The target is a PadR family transcriptional regulator from an unclassified Phenylobacterium.

Target sequence: MPEAIEIQLKKGALELCVLALLSHQDSYAYEIASRLADAIGMGEGTIYPLMRRLQGDGLVETYLVESPSGPPRKYYRLSESGRKTFEGQKDAWTSFSGAVDQIVFGGAE

Starting nanobody, numbered sequentially along the chain: QVQLQESGGGLVQAGGSLRLSCAASGNIIEFLDIGWYRQAPGKEREFVAAISDLGRTKYADSVKGRFTISRDNAKNTVYLQMNSLKPEDTAVYYCASFEPGYWGQGTQVTVSS

Computed backbone of the complex, before any changes:
Amino acid sequence: MPEAIEIQLKKGALELCVLALLSHQDSYAYEIASRLADAIGMGEGTIYPLMRRLQGDGLVETYLVESPSGPPRKYYRLSESGRKTFEGQKDAWTSFSGAVDQIVFGGAE
Amino acid sequence: QVQLQESGGGLVQAGGSLRLSCAASGNIIEFLDIGWYRQAPGKEREFVAAISDLGRTKYADSVKGRFTISRDNAKNTVYLQMNSLKPEDTAVYYCASFEPGYWGQGTQVTVSS
């Protein structure tokens, strides 16, 4: 189905998108999920396994912030390793996406 | 959105035991930090226990040695085992995720003397 295919393509870039968002500002996972839902239509439940993996790989760190309207919130921030990984992934994405676009949309030259 | 559901409350005599359960919508409890909180009538909601997604635990001083928080990710559940219950443990008990932090409806625990 077209929707299932679109989801698979988006999953291939999801980690890069999360790291990019965190490179600009520390955030909690629900906020990241909301921004990805708005921008690329990813479902909210996809974020949690990804954040676990990023934390386990040492790419993000967490801290708690008190919330007057509820329980404390768990915030994520890039580690130094996470920032290096983001920059490398961004470069690799530029090369990869360019090659894919050339094959998919390019003509024979 | 994640939703949490508490269960296992009830009436128990002082010195007794009770086990509370917290389950998450979407079978995602294994990815969540979960805290138990309680509120007795006329009091502020207070921290009881928490367990991180990696299994590290923390307890309020008032419950250390009597309560045990644990997780069973295969059953998508976090438990609060409450032993040696006292009348002052009487409260509505809430589980909460630190992302996003909504309180559930709570489950009443009543410890009779």

All structures and binding outcomes here are computed, and none has been measured.

## Step 1

Q: What does F to M at position 31, in the binder's CDR1, do?

A: Predicted affinity decreases sharply, so the starting design remains the incumbent. F31 rests against the target's helical residues Y48, P49 and R52, whereas the methionine variant cannot be placed reliably. A flexible chain may be a poor substitute for a flat ring.

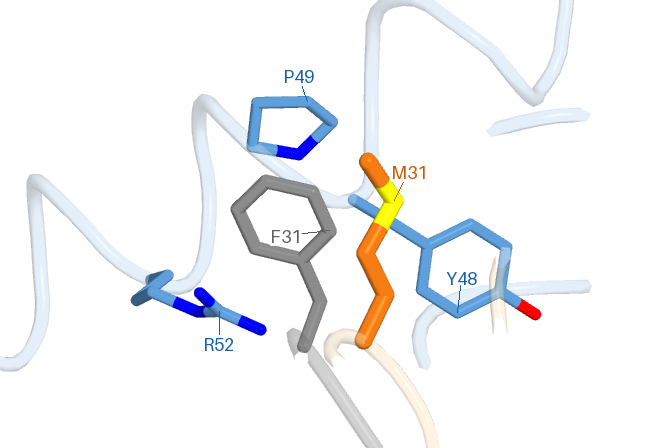
F to M at position 31 beside target Y48, P49 and R52, with the old side chain gray, the new orange and the target blue. Only one of the repeated predictions is pictured each time, with dashes for its possible hydrogen bonds; a bond that most other predictions lack is treated as absent in the text.

## Step 2

Q: What about L to N at position 54, in CDR2, with F to Y at position 98, in CDR3?

A: The score is essentially level, and neither change is kept. L54 only grazes target R52, and asparagine finds no lasting partner. Y98 preserves the packing on target L64, P71 and P72 and the backbone hydrogen bond to K74, while binder P100 adds contact with target Y28 and R73.

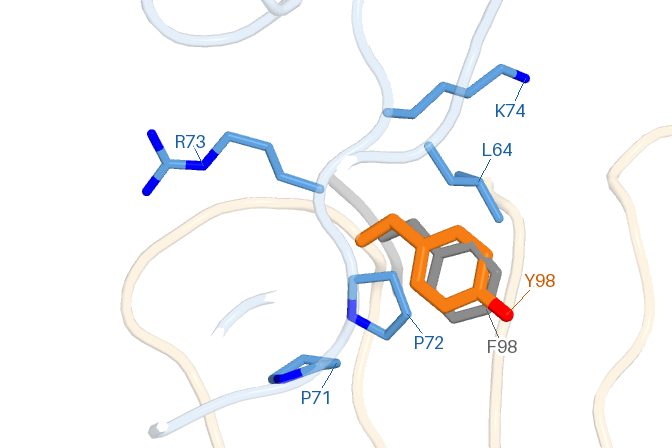
F to Y at position 98, with target L64 and P71 to K74.

## Step 3

Q: How does F to L at position 98 fare?

A: It is inferior by the score. The phenylalanine covers target L64, P71 and P72; with leucine, the pose becomes uncertain. Being hydrophobic is apparently not enough here.

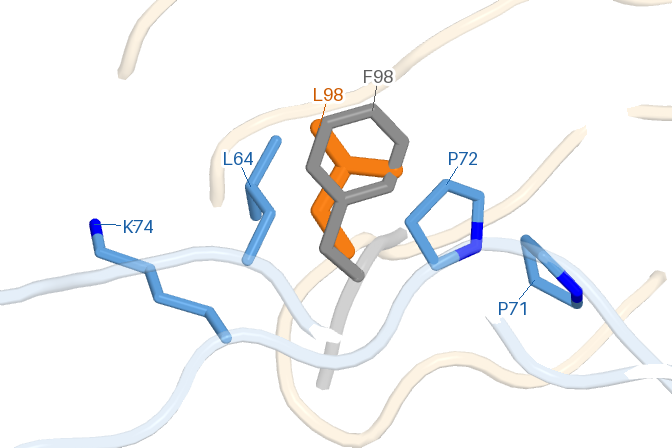
F to L at position 98, with target L64, P71, P72 and K74.

## Step 4

Q: And E to F at position 30, in CDR1?

A: Predicted affinity decreases. Binder E30 makes a backbone hydrogen bond to target R52, and the variant has no dependable pose. An acid plausibly suits that positively charged neighbor better than a ring does.

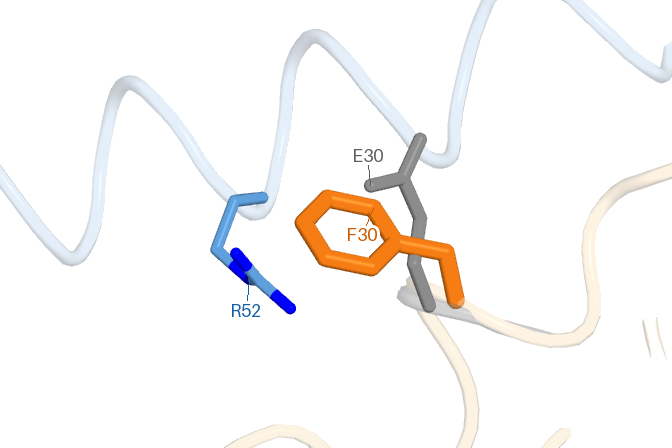
E to F at position 30, with target R52.

## Step 5

Q: What follows from D to G at position 53, in CDR2, with P to R at position 100, in CDR3?

A: Predicted affinity hardly moves, and the incumbent stays. Glycine gives up the salt bridge from D53 to target R52. Arginine keeps the proline's packing on target Y30 and forms a bridge to target E44. Loss and gain may cancel, but neither is tested alone.

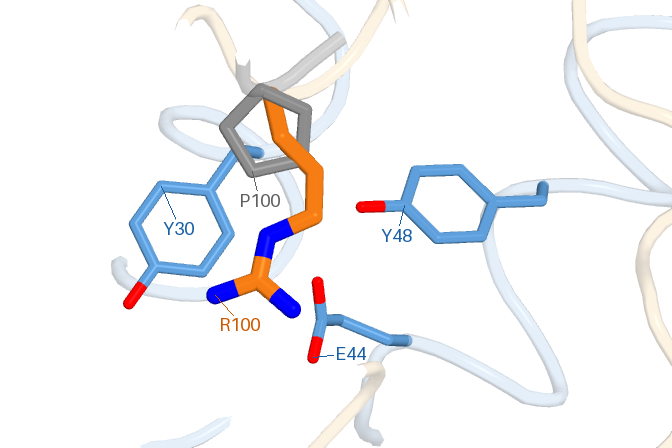
P to R at position 100, with target Y30, E44 and Y48.

## Step 6

Q: What happens with F to E at position 31?

A: The variant is far inferior by the score and has no trustworthy pose. Glutamate could in principle pair with target R52, but it probably cannot replace the ring's packing on Y48 and P49.

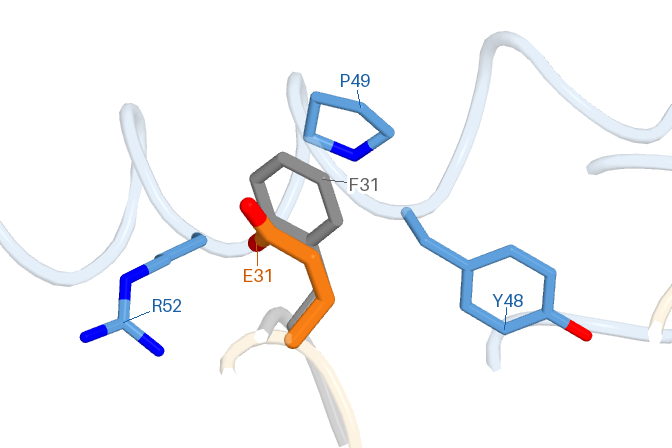
F to E at position 31, with target Y48, P49 and R52.

## Step 7

Q: Suppose we combine F to Y at position 31 with F to Y at position 98?

A: Predicted affinity increases, and both changes enter the incumbent. Each tyrosine retains its predecessor's contacts. Binder E30 gains a salt bridge to target R52, and binder P100 meets target Y28. Step 2 hints that Y31 matters more, but Y98 had another companion there, so the credit stays with the pair.

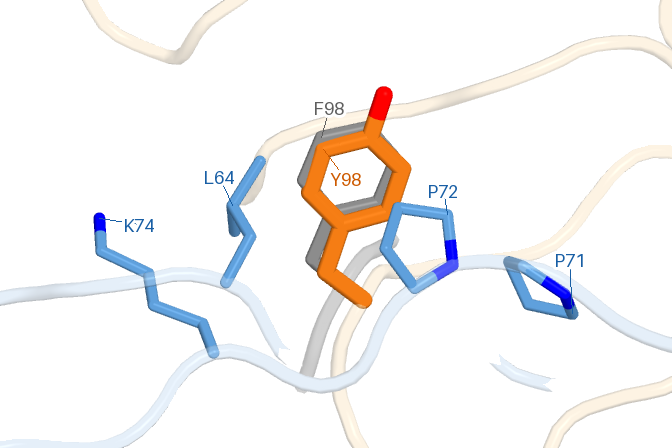
F to Y at position 98, with target L64, P71, P72 and K74.

## Step 8

Q: Does I to L at position 29, in CDR1, make a difference?

A: Predicted affinity decreases. Neither residue touches the target consistently, so the contacts offer no explanation. An effect on loop shape is possible.

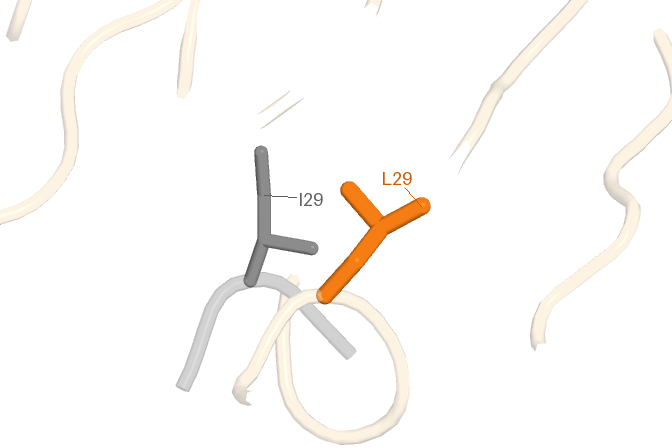
I to L at position 29, with no target residue near enough to draw.

## Step 9

Q: What comes of Y to L at position 31?

A: A large decrease in predicted affinity. Tyrosine spans target Y48, P49 and R52, but leucine merely brushes P49. Binder I28 also loses target Y48, and binder Q1 loses target Y30 and E44, suggesting that the ring helps seat other residues.

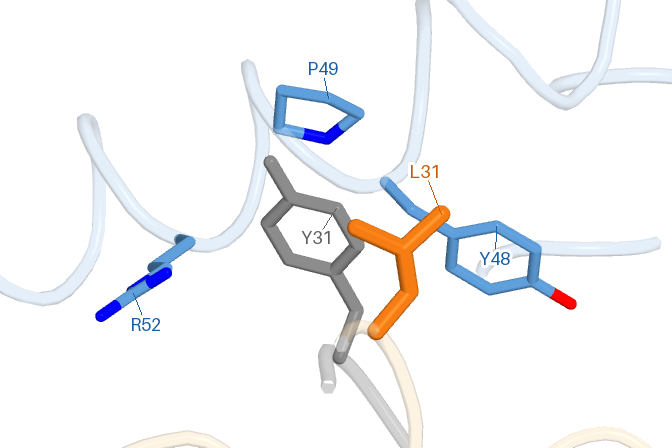
Y to L at position 31, with target Y48, P49 and R52.

## Step 10

Q: How about I to L at position 28 with D to P at position 33, both in CDR1?

A: By the score, the pair is far inferior. L28 still lies against target Y48, but proline forfeits the salt bridge from D33 to target K74, and binder E30 loses its bridge to target R52. Lost charge pairing or a constrained backbone could be responsible, though the leucine cannot be excluded.

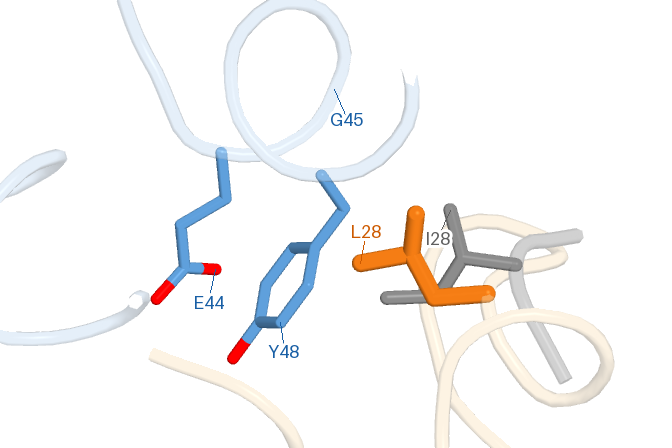
I to L at position 28, with target E44, G45 and Y48.

## Step 11

Q: And Y to Q at position 31 with D to Q at position 33?

A: Predicted affinity decreases steeply, and the binding pose is unresolved. The glutamines remove both the ring on target Y48, P49 and R52 and the charge facing K74. Their separate costs are unknown.

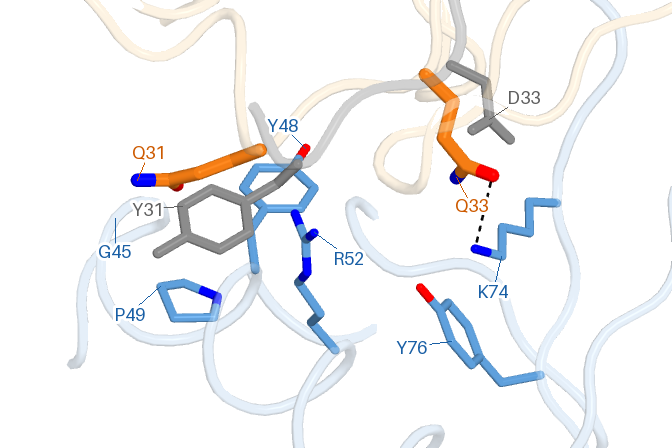
Y to Q at position 31 and D to Q at position 33, with target G45, Y48, P49, R52, K74 and Y76.

## Step 12

Q: What does P to I at position 100 do?

A: It is superior by the score and joins the incumbent. The proline lies on target Y28, in a loop, whereas isoleucine packs on the helical Y30. Binder Q1, Y98 and E99 gain packing on target E44, K74 and A29 respectively, although Y98 leaves P71 and binder E30 loses its salt bridge. A branched hydrophobic side chain on a freer backbone may let CDR3 settle better.

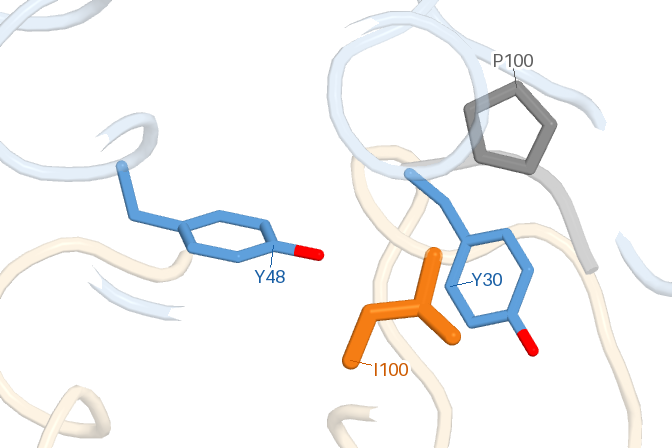
P to I at position 100, the old binder laid onto the new pose, with target Y30 and Y48.

## Step 13

Q: Where does Y to R at position 31 lead?

A: To a large decrease in predicted affinity, with no reliable pose. Arginine removes the aromatic contact with target Y48 and P49 and may also repel R52. Every non-aromatic residue tried here fares poorly, so the missing ring is the simpler explanation.

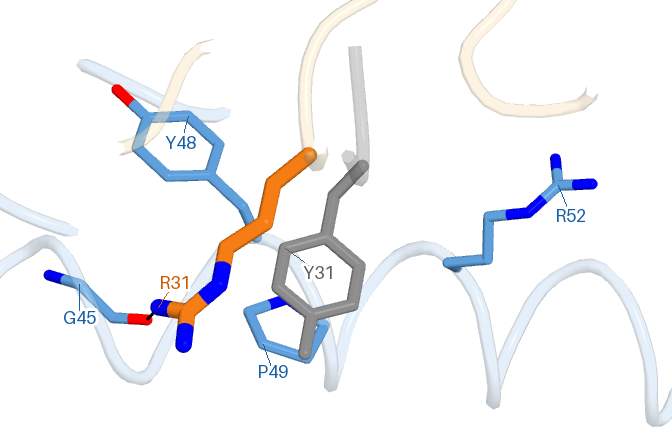
Y to R at position 31, with target G45, Y48, P49 and R52.

## Step 14

Q: What about Y to G at position 98?

A: The score marks it as far inferior. The backbone hydrogen bond to the target's strand at K74 survives, but the packing on L64, P72 and K74 vanishes. Binder E99 and I100 also lose contacts with target Y30. Backbone pairing alone seems insufficient.

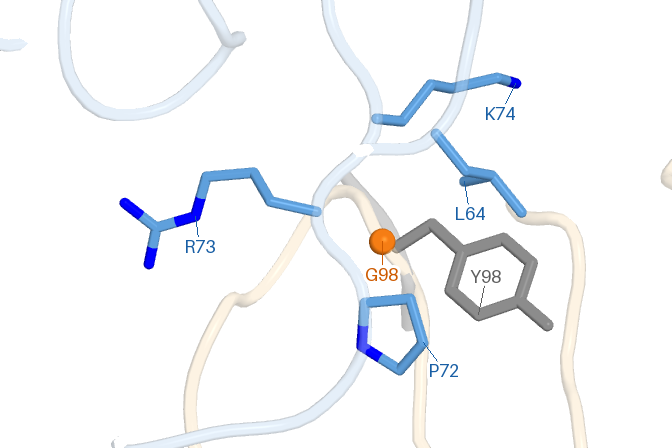
Y to G at position 98, with target L64, P72, R73 and K74.

## Step 15

Q: How does L to W at position 32, in CDR1, compare?

A: Predicted affinity decreases. Both residues pack on target Y48, but with tryptophan, binder V2 loses Y48 and binder Q1 loses target E44. The bulk may displace the binder's N-terminus, outweighing a new backbone hydrogen bond from I100 to target R73.

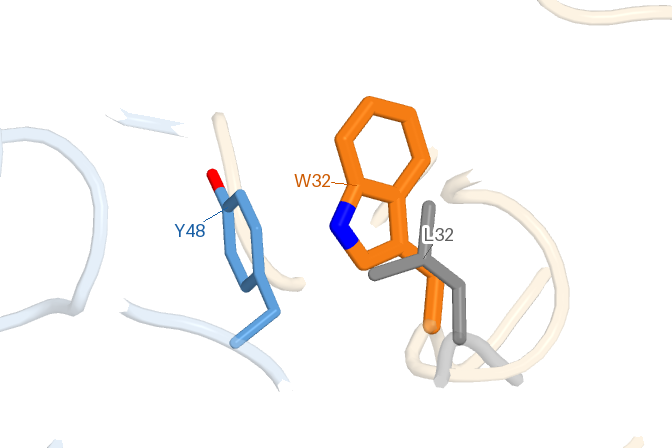
L to W at position 32, with target Y48.

## Step 16

Q: And A to L at position 96, in CDR3?

A: Predicted affinity increases, and the incumbent takes on L96. Alanine touches only target P71, while leucine reaches P72 as well, probably covering more of this nonpolar loop. Binder I100 also gains target Y48, though binder E99 loses Y76.

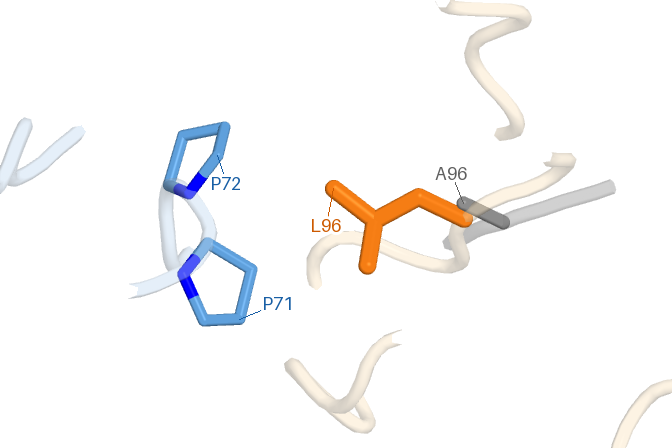
A to L at position 96, with target P71 and P72.

## Step 17

Q: What follows from G to M at position 101, in CDR3?

A: The variant is inferior by the score. Methionine packs on target P71, P72 and R73, but glycine's backbone hydrogen bond to R73 is gone, as are binder Q1's bonds to target S34 and E44. Making room for a side chain may shift the binder unfavorably.

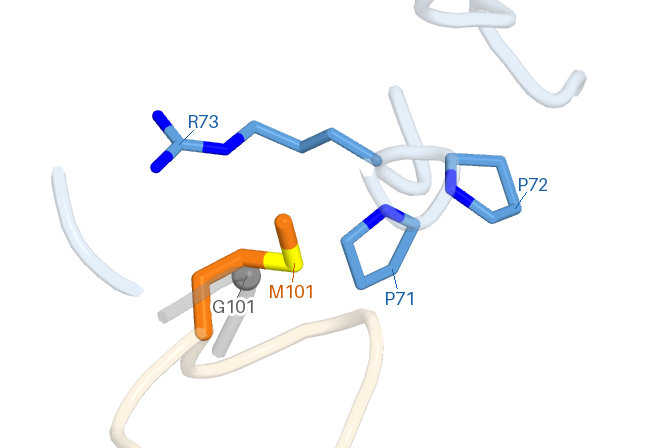
G to M at position 101, with target P71, P72 and R73.

## Step 18

Q: What happens with L to F at position 96?

A: Predicted affinity decreases greatly. Phenylalanine keeps target P71 but misses P72, while binder Y98 and E99 lose packing on target L64 and Y48 respectively. The rigid ring is probably too bulky for this spot.

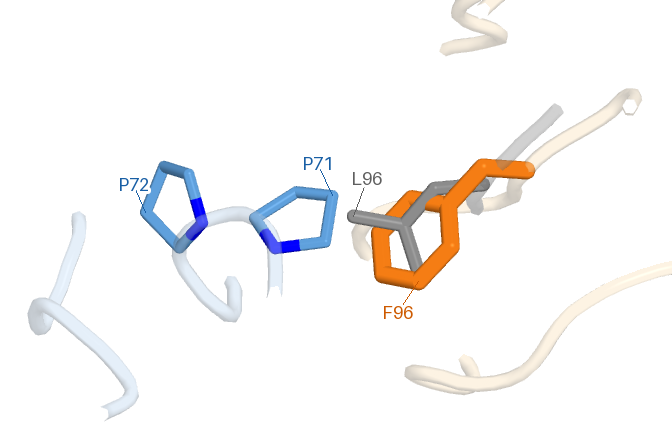
L to F at position 96, with target P71 and P72.

## Step 19

Q: What of I to L at position 28 with L to G at position 96?

A: The combination is far inferior by the score. L28 maintains contact with target Y48, but glycine scarcely reaches P71 and loses P72, and binder G101 loses its bond to target R73. Lost proline packing is a plausible cause, but L28 is never tested alone.

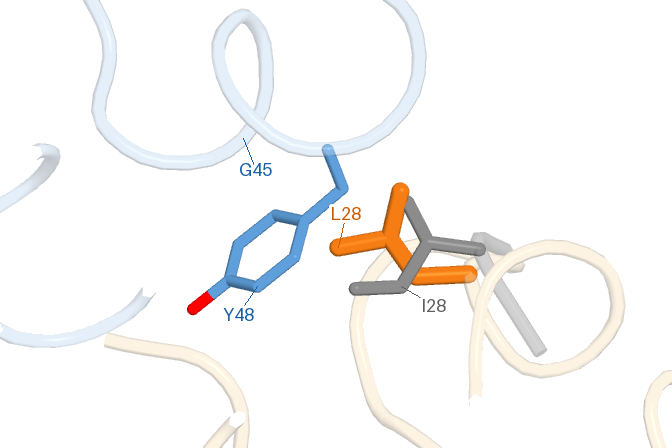
I to L at position 28, with target G45 and Y48.

## What the target asks for

The best design is the incumbent from step 16, carrying Y31, L96, Y98 and I100. Its predicted affinity is far above that of the start, and its interface is modelled with confidence.

Final sequence: QVQLQESGGGLVQAGGSLRLSCAASGNIIEYLDIGWYRQAPGKEREFVAAISDLGRTKYADSVKGRFTISRDNAKNTVYLQMNSLKPEDTAVYYCLSYEIGYWGQGTQVTVSS

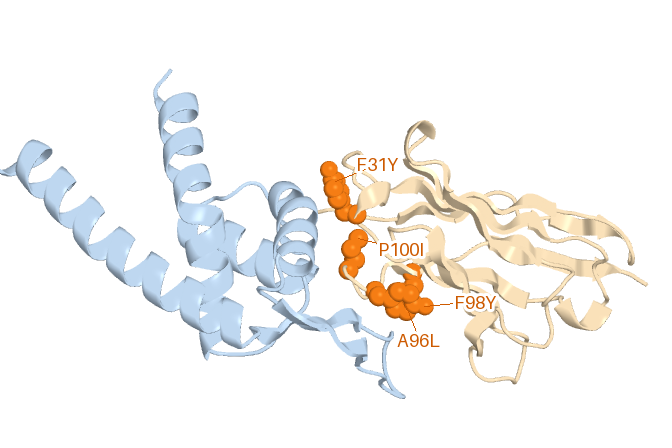
The final complex, target pale blue and binder pale orange, with side chains that differ from the start as orange spheres.

The predictions favor two aromatic anchors on the binder: position 31 against target Y48, P49 and R52, and position 98 against L64, P72 and K74. The best design has tyrosine at both. They also favor medium-sized hydrophobic residues, with leucine at 96 on target P71 and P72, and isoleucine at 100 on target Y30 and Y48.

Around these, binder E30 and D53 pair with target R52, and binder D33 and E99 with K74. These acids look worth keeping, though only E30 is changed on its own. The predictions favor retaining binder I29, L32 and G101 too, and avoiding non-aromatic residues at 31 or 98 and bulky rings at 30, 32 or 96.